The target was bis(5'-nucleosyl)-tetraphosphatase [asymmetrical].

Target sequence: MCRGWDGTVAKAIGTSISQRNLLIGRGNASFPLSSSARRLSWRWTMSLRACGFIIFRRPCIPKVDNKAIEFLLLQTSYGTHHWTPPKGHVDPGESDLETAFRETQEEAGLDASQLNIIEGFKSELNYVVNSTPKTVIYWLAEVKDYNSEIRLSGEHQAYRWLNLEEACKLAQFKDMVTCLREGYQFLCSNTP

Starting minibinder sequence: GFKRDPEVDAMARAMSTDDLRELLADLIETHAGMATDPNADASDIAVYGVLIQQAIDELRRRQ

The two are predicted to dock like this:
Amino acid sequence: MCRGWDGTVAKAIGTSISQRNLLIGRGNASFPLSSSARRLSWRWTMSLRACGFIIFRRPCIPKVDNKAIEFLLLQTSYGTHHWTPPKGHVDPGESDLETAFRETQEEAGLDASQLNIIEGFKSELNYVVNSTPKTVIYWLAEVKDYNSEIRLSGEHQAYRWLNLEEACKLAQFKDMVTCLREGYQFLCSNTP
Amino acid sequence: GFKRDPEVDAMARAMSTDDLRELLADLIETHAGMATDPNADASDIAVYGVLIQQAIDELRRRQ
Repeated sequence: MCRGWDGTVAKAIGTSISQRNLLIGRGNASFPLSSSARRLSWRWTMSLRACGFIIFRRPCIPKVDNKAIEFLLLQTSYGTHHWTPPKGHVDPGESDLETAFRETQEEAGLDASQLNIIEGFKSELNYVVNSTPKTVIYWLAEVKDYNSEIRLSGEHQAYRWLNLEEACKLAQFKDMVTCLREGYQFLCSNTP
Repeated sequence: GFKRDPEVDAMARAMSTDDLRELLADLIETHAGMATDPNADASDIAVYGVLIQQAIDELRRRQ
């Protein structure tokens, strides 16, 4: 049963009730908003959140060589066949980190026992997908075994281990390139 | 696999039928637009697919 505010129904225009505080605050004004304003308000309430790992490997030889660092990128089997680290949308009731682990298992076949999460690095990308805000959270993770097998899902058709410059070239997307470079710089600054 | 969010079901249930139909039309338009958006991932498309189904289910419940 709808609440008894302005009963104007004929135009499908009315204050939409939302459980999100931002939309409720805007929708509780004393005047009905236009349908354009309500659609924008609804889109603002609906946002995408994805989480994943920037996965890397390096030789376990005693001498540290940052040039030997390689990043894992996966190529989508759909759309423009773009390259990104494993990531996917947060499920209801799931933490960001739980999402990153689940999506890495699903998309690359790497489970949590195969990964060392690098403390102190967390990247946040914010952009728009078809007018919908999207946030992507990445941590850094090192595979424990340099030769770990990658098992793709049907959502990806290829994978590559790439040095920083090659990875940036394939990723192409400016925010992803920035994220890879920041991760690399963090690793260089925090090499044990 | 994006999972159904019970809070979205609750929101849909609280909306007038006219508002819910308008929301559904917007969701369908957005979902279709993602097919050609180079920033869209399979998980983005799946999220909108689930949202559309939740809105459809509520409209069917009212019939």

All structures and effects on binding described here were computed, and none was measured experimentally.

The first step examined asparagine in place of binder Asp18 and alanine in place of Val47. Predicted binding was diminished relative to the starting design, which remained the reference. Position 18 made no stable target contact in either form. Val47, on the third helix, had packed against target Leu48 and His89, whereas alanine only grazed them, suggesting that the lost hydrophobic bulk mattered.

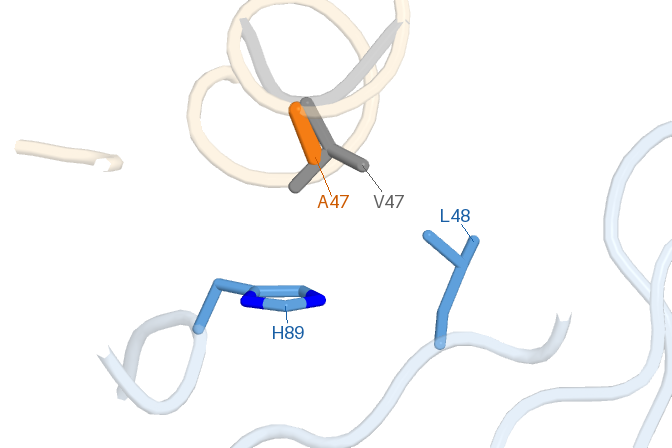
Alanine (orange) in place of binder Val47 (gray), beside target Leu48 and His89 (blue). These views use one predicted model apiece and draw its polar contacts as dashes; a bond that most other predictions lack is treated as absent in the text.

Modelled binding after placing tryptophan at binder Asp18 and tyrosine at Ser43 was far weaker, and the reference stood. Ser43 had rested against target His89, but the variant could not be positioned reliably, leaving its contacts unknown. An aromatic ring may have been too large for the serine's site.

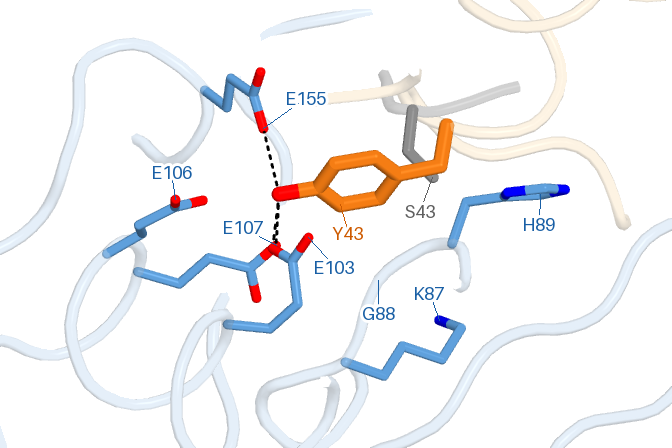
Tyrosine in place of binder Ser43, with target Lys87, Gly88, His89 and nearby glutamates.

With isoleucine in place of binder Leu23 and glutamine in place of Gly33, both on the second helix, predicted binding fell. Leu23 had packed against target Trp42; isoleucine, which branches closer to the backbone, only brushed target Arg43. Position 33 still scarcely reached target Asn130, and the shifted binder lost the backbone hydrogen bond from its Thr30 to that residue. Neither swap was kept.

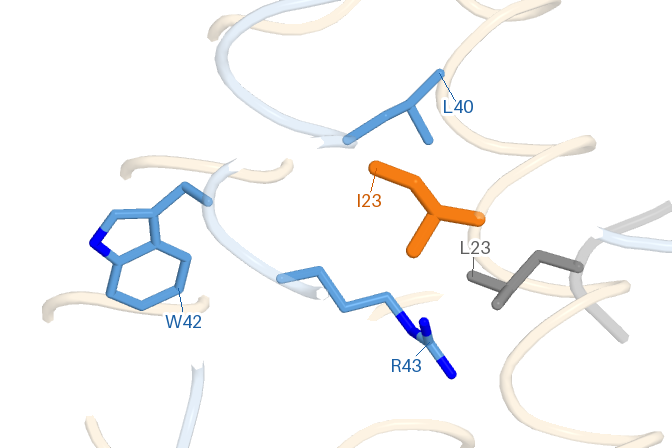
Isoleucine in place of binder Leu23, near target Leu40, Trp42 and Arg43.

Alanine in place of binder Leu23 and valine in place of Leu27 produced computed binding about equivalent to that of the reference, which was retained. Ala23 still met target Trp42, and Val27 reached target Trp42 and Trp44, where leucine had made no lasting contact. This added packing may have offset the separation of binder Tyr48 from target Leu48.

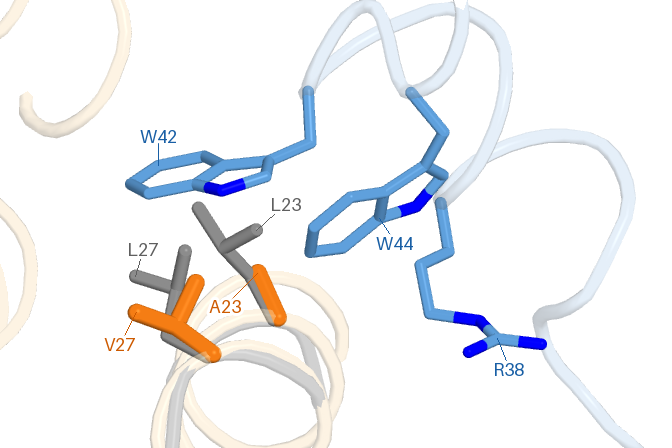
Alanine and valine in place of binder Leu23 and Leu27, near target Arg38, Trp42 and Trp44, with the earlier binder superimposed on the new pose.

The next step examined arginine in place of binder Lys3 and asparagine in place of Ser43. Predicted binding was greatly diminished, and both were discarded. Lys3 had lain against target Asp91 and Pro92, and Ser43 against target His89. No dependable model of the new complex emerged, so contacts could not explain the decline.

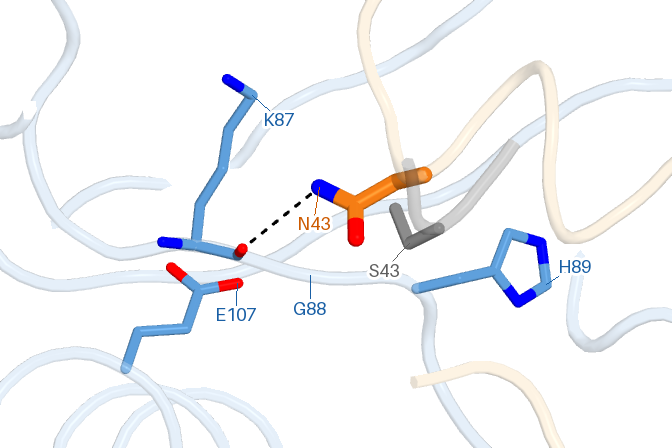
Asparagine in place of binder Ser43, with target Lys87, Gly88, His89 and Glu107.

Binding with tryptophan in place of binder Phe2 and arginine in place of Glu22 was predicted to be weaker, leaving the reference unchanged. The larger ring kept phenylalanine's contacts with target His89 and Pro92 and added Val90 and Asp91. Glu22 had lightly touched target Ser35 and Arg39, whereas arginine found no steady partner. Reversing a charge near a target arginine may have outweighed the broader packing.

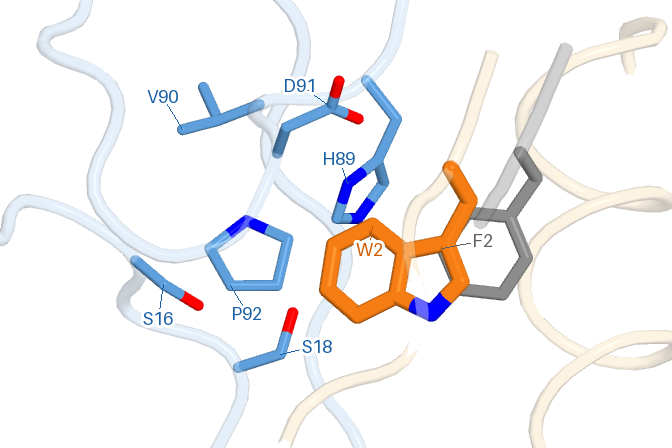
Tryptophan in place of binder Phe2, beside target His89, Val90, Asp91 and Pro92.

With tyrosines in place of both Gly33 and Ala42 of the binder, modelled binding fell. Like alanine, Tyr42 packed against target Tyr78 and Glu155 and made a backbone hydrogen bond to the former, while position 33 still only skimmed target Asn130. The binder moved, however, and its Tyr48 lost packing against target Leu48 and Thr132, a plausible source of the decline. Both swaps were dropped.

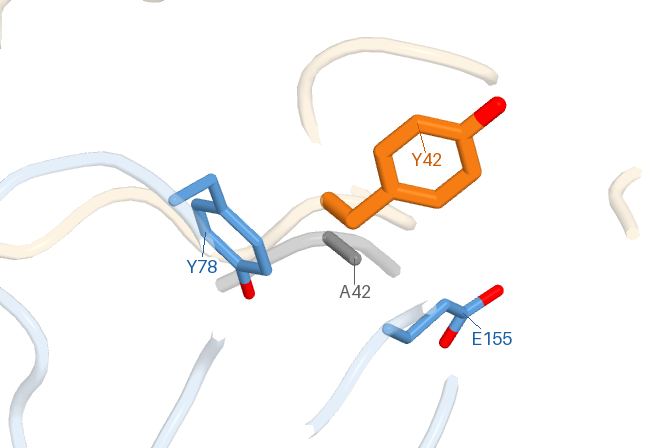
Tyrosine in place of binder Ala42, beside target Tyr78 and Glu155.

Tryptophan in place of binder Ala42 and glutamate in place of Ser43 produced tighter predicted binding, and this variant became the reference. Tryptophan retained alanine's partners. Glu43 extended serine's contact with target His89 to Gly88 and hydrogen-bonded to the His89 backbone, which may have compensated for its proximity to the like-charged target Glu103, Glu107 and Glu155. Binder Met11 and Glu22 also gained packing against target Met46 and Trp42, respectively. Neither swap was tested alone.

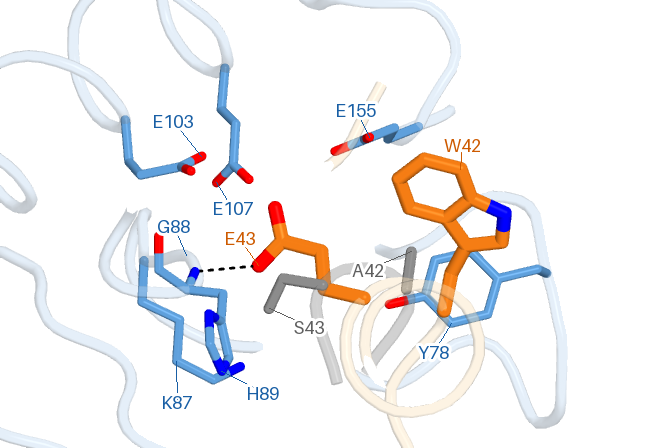
Tryptophan and glutamate in place of binder Ala42 and Ser43, with target Tyr78, Gly88, His89 and nearby glutamates.

Aspartate in place of binder Trp42 was then examined with phenylalanine in place of Tyr48. Computed binding was greatly diminished, and the reference stood. Asp42 still touched target Tyr78 but lost the backbone hydrogen bond and the contact with target Glu155, possibly through charge repulsion. Lacking a hydroxyl, Phe48 could not repeat tyrosine's hydrogen bond to target Thr132, and it left target Leu48 and Thr132 for Met46.

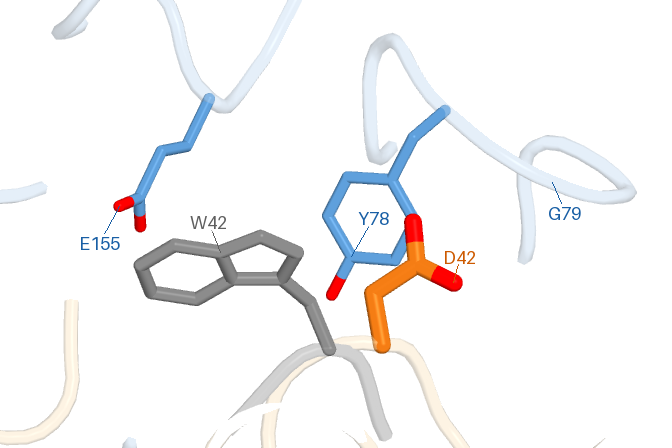
Aspartate in place of binder Trp42, near target Tyr78, Gly79 and Glu155.

Predicted binding with glutamine in place of binder Gly33 and serine back in place of Glu43 was far weaker. Gln33 gained a hydrogen bond to target Asn130, but serine kept only the packing against target His89, giving up the backbone bond and the Gly88 contact. Binder Glu22 and Leu23 also parted from target Trp42. The result supported a role for Glu43, although the accompanying swap prevented a firm attribution. Neither was carried forward.

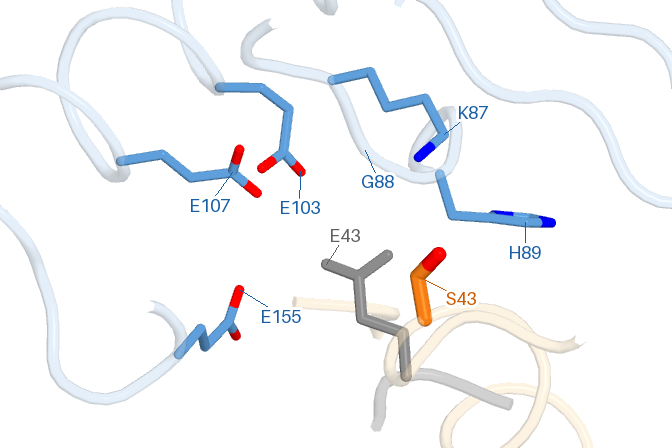
Serine in place of binder Glu43, with target Lys87, Gly88, His89 and nearby glutamates.

With tryptophans in place of the binder loop residues Asp5 and Asp41, modelled binding fell sharply, and both aspartates were retained. Position 5 contacted target Pro92 either way. Asp41 had formed salt bridges with target Lys87 and Lys134; tryptophan instead packed against target His82 and Thr84 and hydrogen-bonded to Tyr127. These neutral contacts apparently could not replace a carboxylate paired with the lysines.

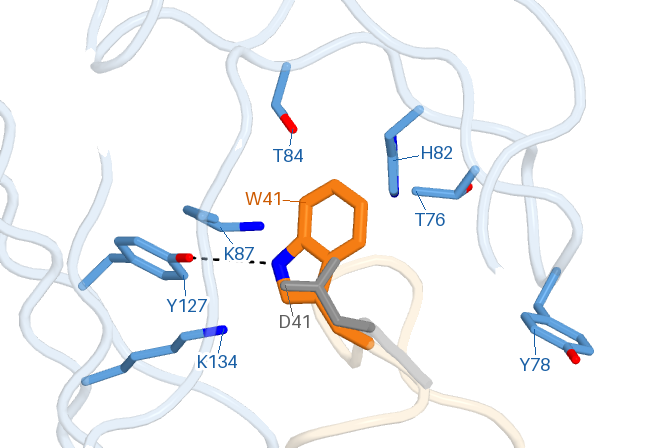
Tryptophan in place of binder Asp41, among target His82, Thr84, Lys87, Tyr127 and Lys134.

Valine in place of binder Asn39 and glutamate in place of Val47 produced much looser predicted binding than the reference, which was kept. Val39 preserved packing against target Tyr127 and added Phe173, but lost asparagine's hydrogen bond to the target Val128 backbone. Glu47 exchanged packing against target Leu48 and His89 for a hydrogen bond to the histidine. Removing a polar anchor and putting charge at a hydrophobic contact could each have contributed.

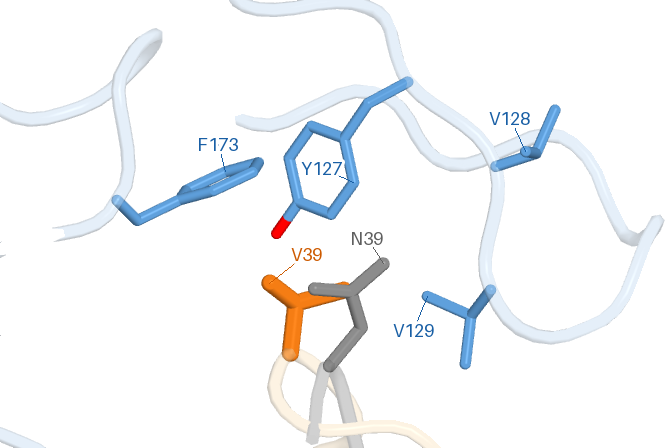
Valine in place of binder Asn39, near target Tyr127, Val128, Val129 and Phe173.

The following step examined histidine in place of binder Met34 and tryptophan in place of Leu51. Predicted binding was enhanced, and the pair entered the reference. His34 kept methionine's contact with target Val129 and added hydrogen bonds to target Asn130 and Thr132. Trp51 spanned target Met46 and Leu48, where leucine had reached only Met46. Either gain could have offset the lost backbone bond from binder Thr30 to target Asn130.

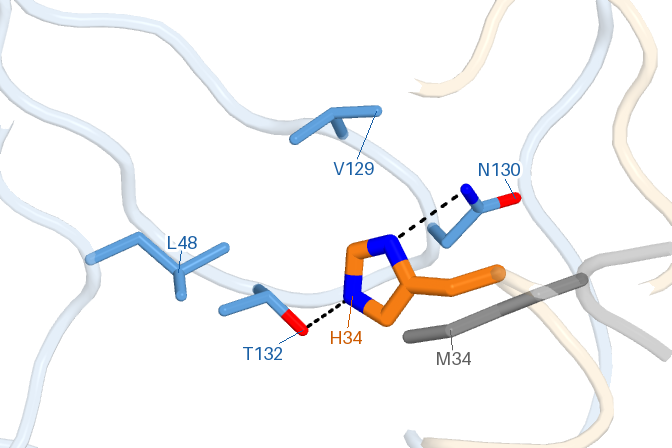
Histidine in place of binder Met34, with target Leu48, Val129, Asn130 and Thr132.

Computed binding with phenylalanine in place of binder Leu23 and methionine back in place of His34 was stronger, making this variant the reference. Position 23 moved from target Trp42 to Met46, whose sulfur-containing side chain can pack well against aromatic rings. Met34 kept target Val129 but surrendered histidine's hydrogen bonds, while binder Thr30 regained its bond to target Asn130. Histidine thus appeared dispensable, at least alongside Phe23 and Trp51.

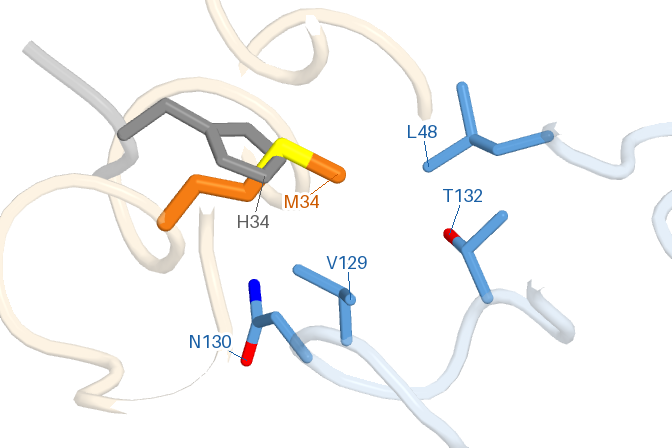
Methionine in place of binder His34, with target Leu48, Val129, Asn130 and Thr132.

With alanine in place of binder Glu22 and phenylalanine in place of Tyr48, predicted binding fell, and neither swap was kept. Position 22 lost only a glancing contact with target Trp42. Phe48 retained packing against target Leu48 and Thr132 and added target Trp42, but lacked the hydrogen bond to Thr132. The missing hydroxyl was the likelier cause, though it was never isolated.

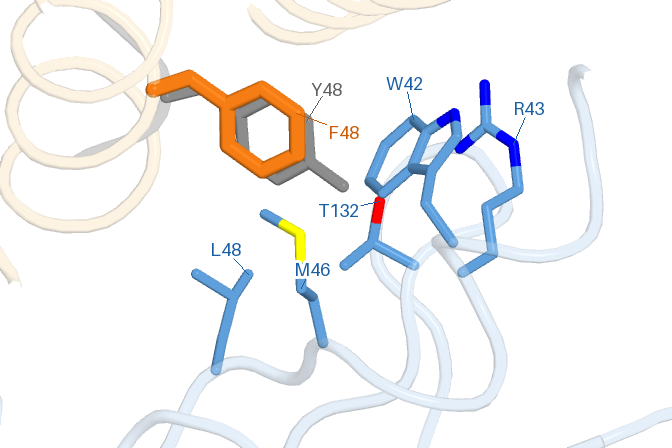
Phenylalanine in place of binder Tyr48, among target Trp42, Met46, Leu48 and Thr132.

Alanine in place of binder Asp26 and glutamate in place of Gln63 produced roughly equivalent modelled binding, and the reference was unchanged. Neither position held a stable target contact in the reference or the variant, consistent with the lack of a clear effect.

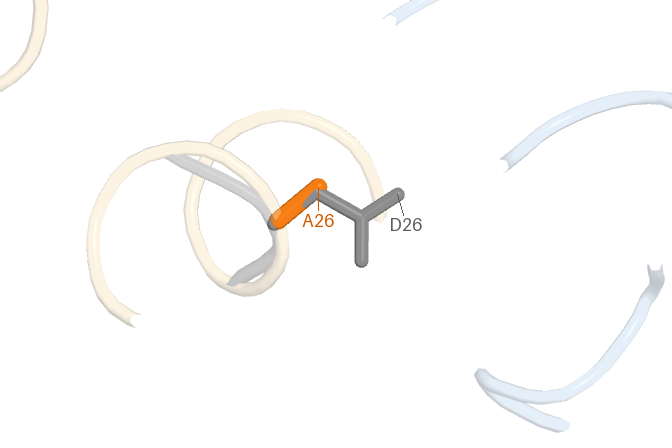
Alanine in place of binder Asp26, with the earlier binder superimposed on the new pose and no target residue near enough to show.

The best design overall carried Phe23, Trp42, Glu43 and Trp51. It was predicted to bind far more strongly than the starting design, and its interface was modelled with confidence.

Final sequence: GFKRDPEVDAMARAMSTDDLREFLADLIETHAGMATDPNADWEDIAVYGVWIQQAIDELRRRQ

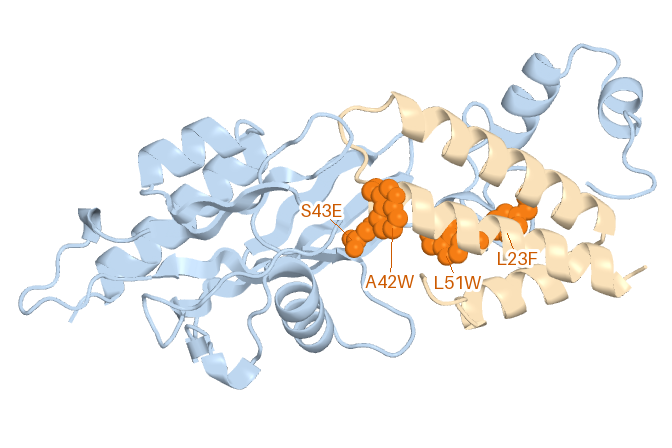
The final complex, with the target pale blue, the binder pale orange and side chains differing from the start as orange spheres.

The predictions favored a binder that covered target Met46 and Leu48 with hydrophobic side chains: aromatics at binder positions 23 and 51, valine at 47, and tyrosine at 48, which also hydrogen-bonded to target Thr132. Around this patch they favored polar anchors, with binder Asp41 pairing with target Lys87 and Lys134, binder Asp44 with Lys134, and binder Asp37, Asn39 and Glu43 bonding to the target backbone at Asn130, Val128 and His89, respectively. Binder Met34 covered target Val129, and the binder's amino-terminal segment met target Asp91 and Pro92. The contribution of binder Trp42 remained uncertain, as it was not among the final interface contacts.

Swaps to avoid, each judged only as part of a pair, included alanine or glutamate at binder position 47, phenylalanine at 48, aspartate at 42, serine, asparagine or tyrosine at 43, larger residues at Gly33, and hydrophobic replacements for Asn39 or Asp41. Extra packing often failed to improve predicted binding when it came at the cost of one of these polar anchors.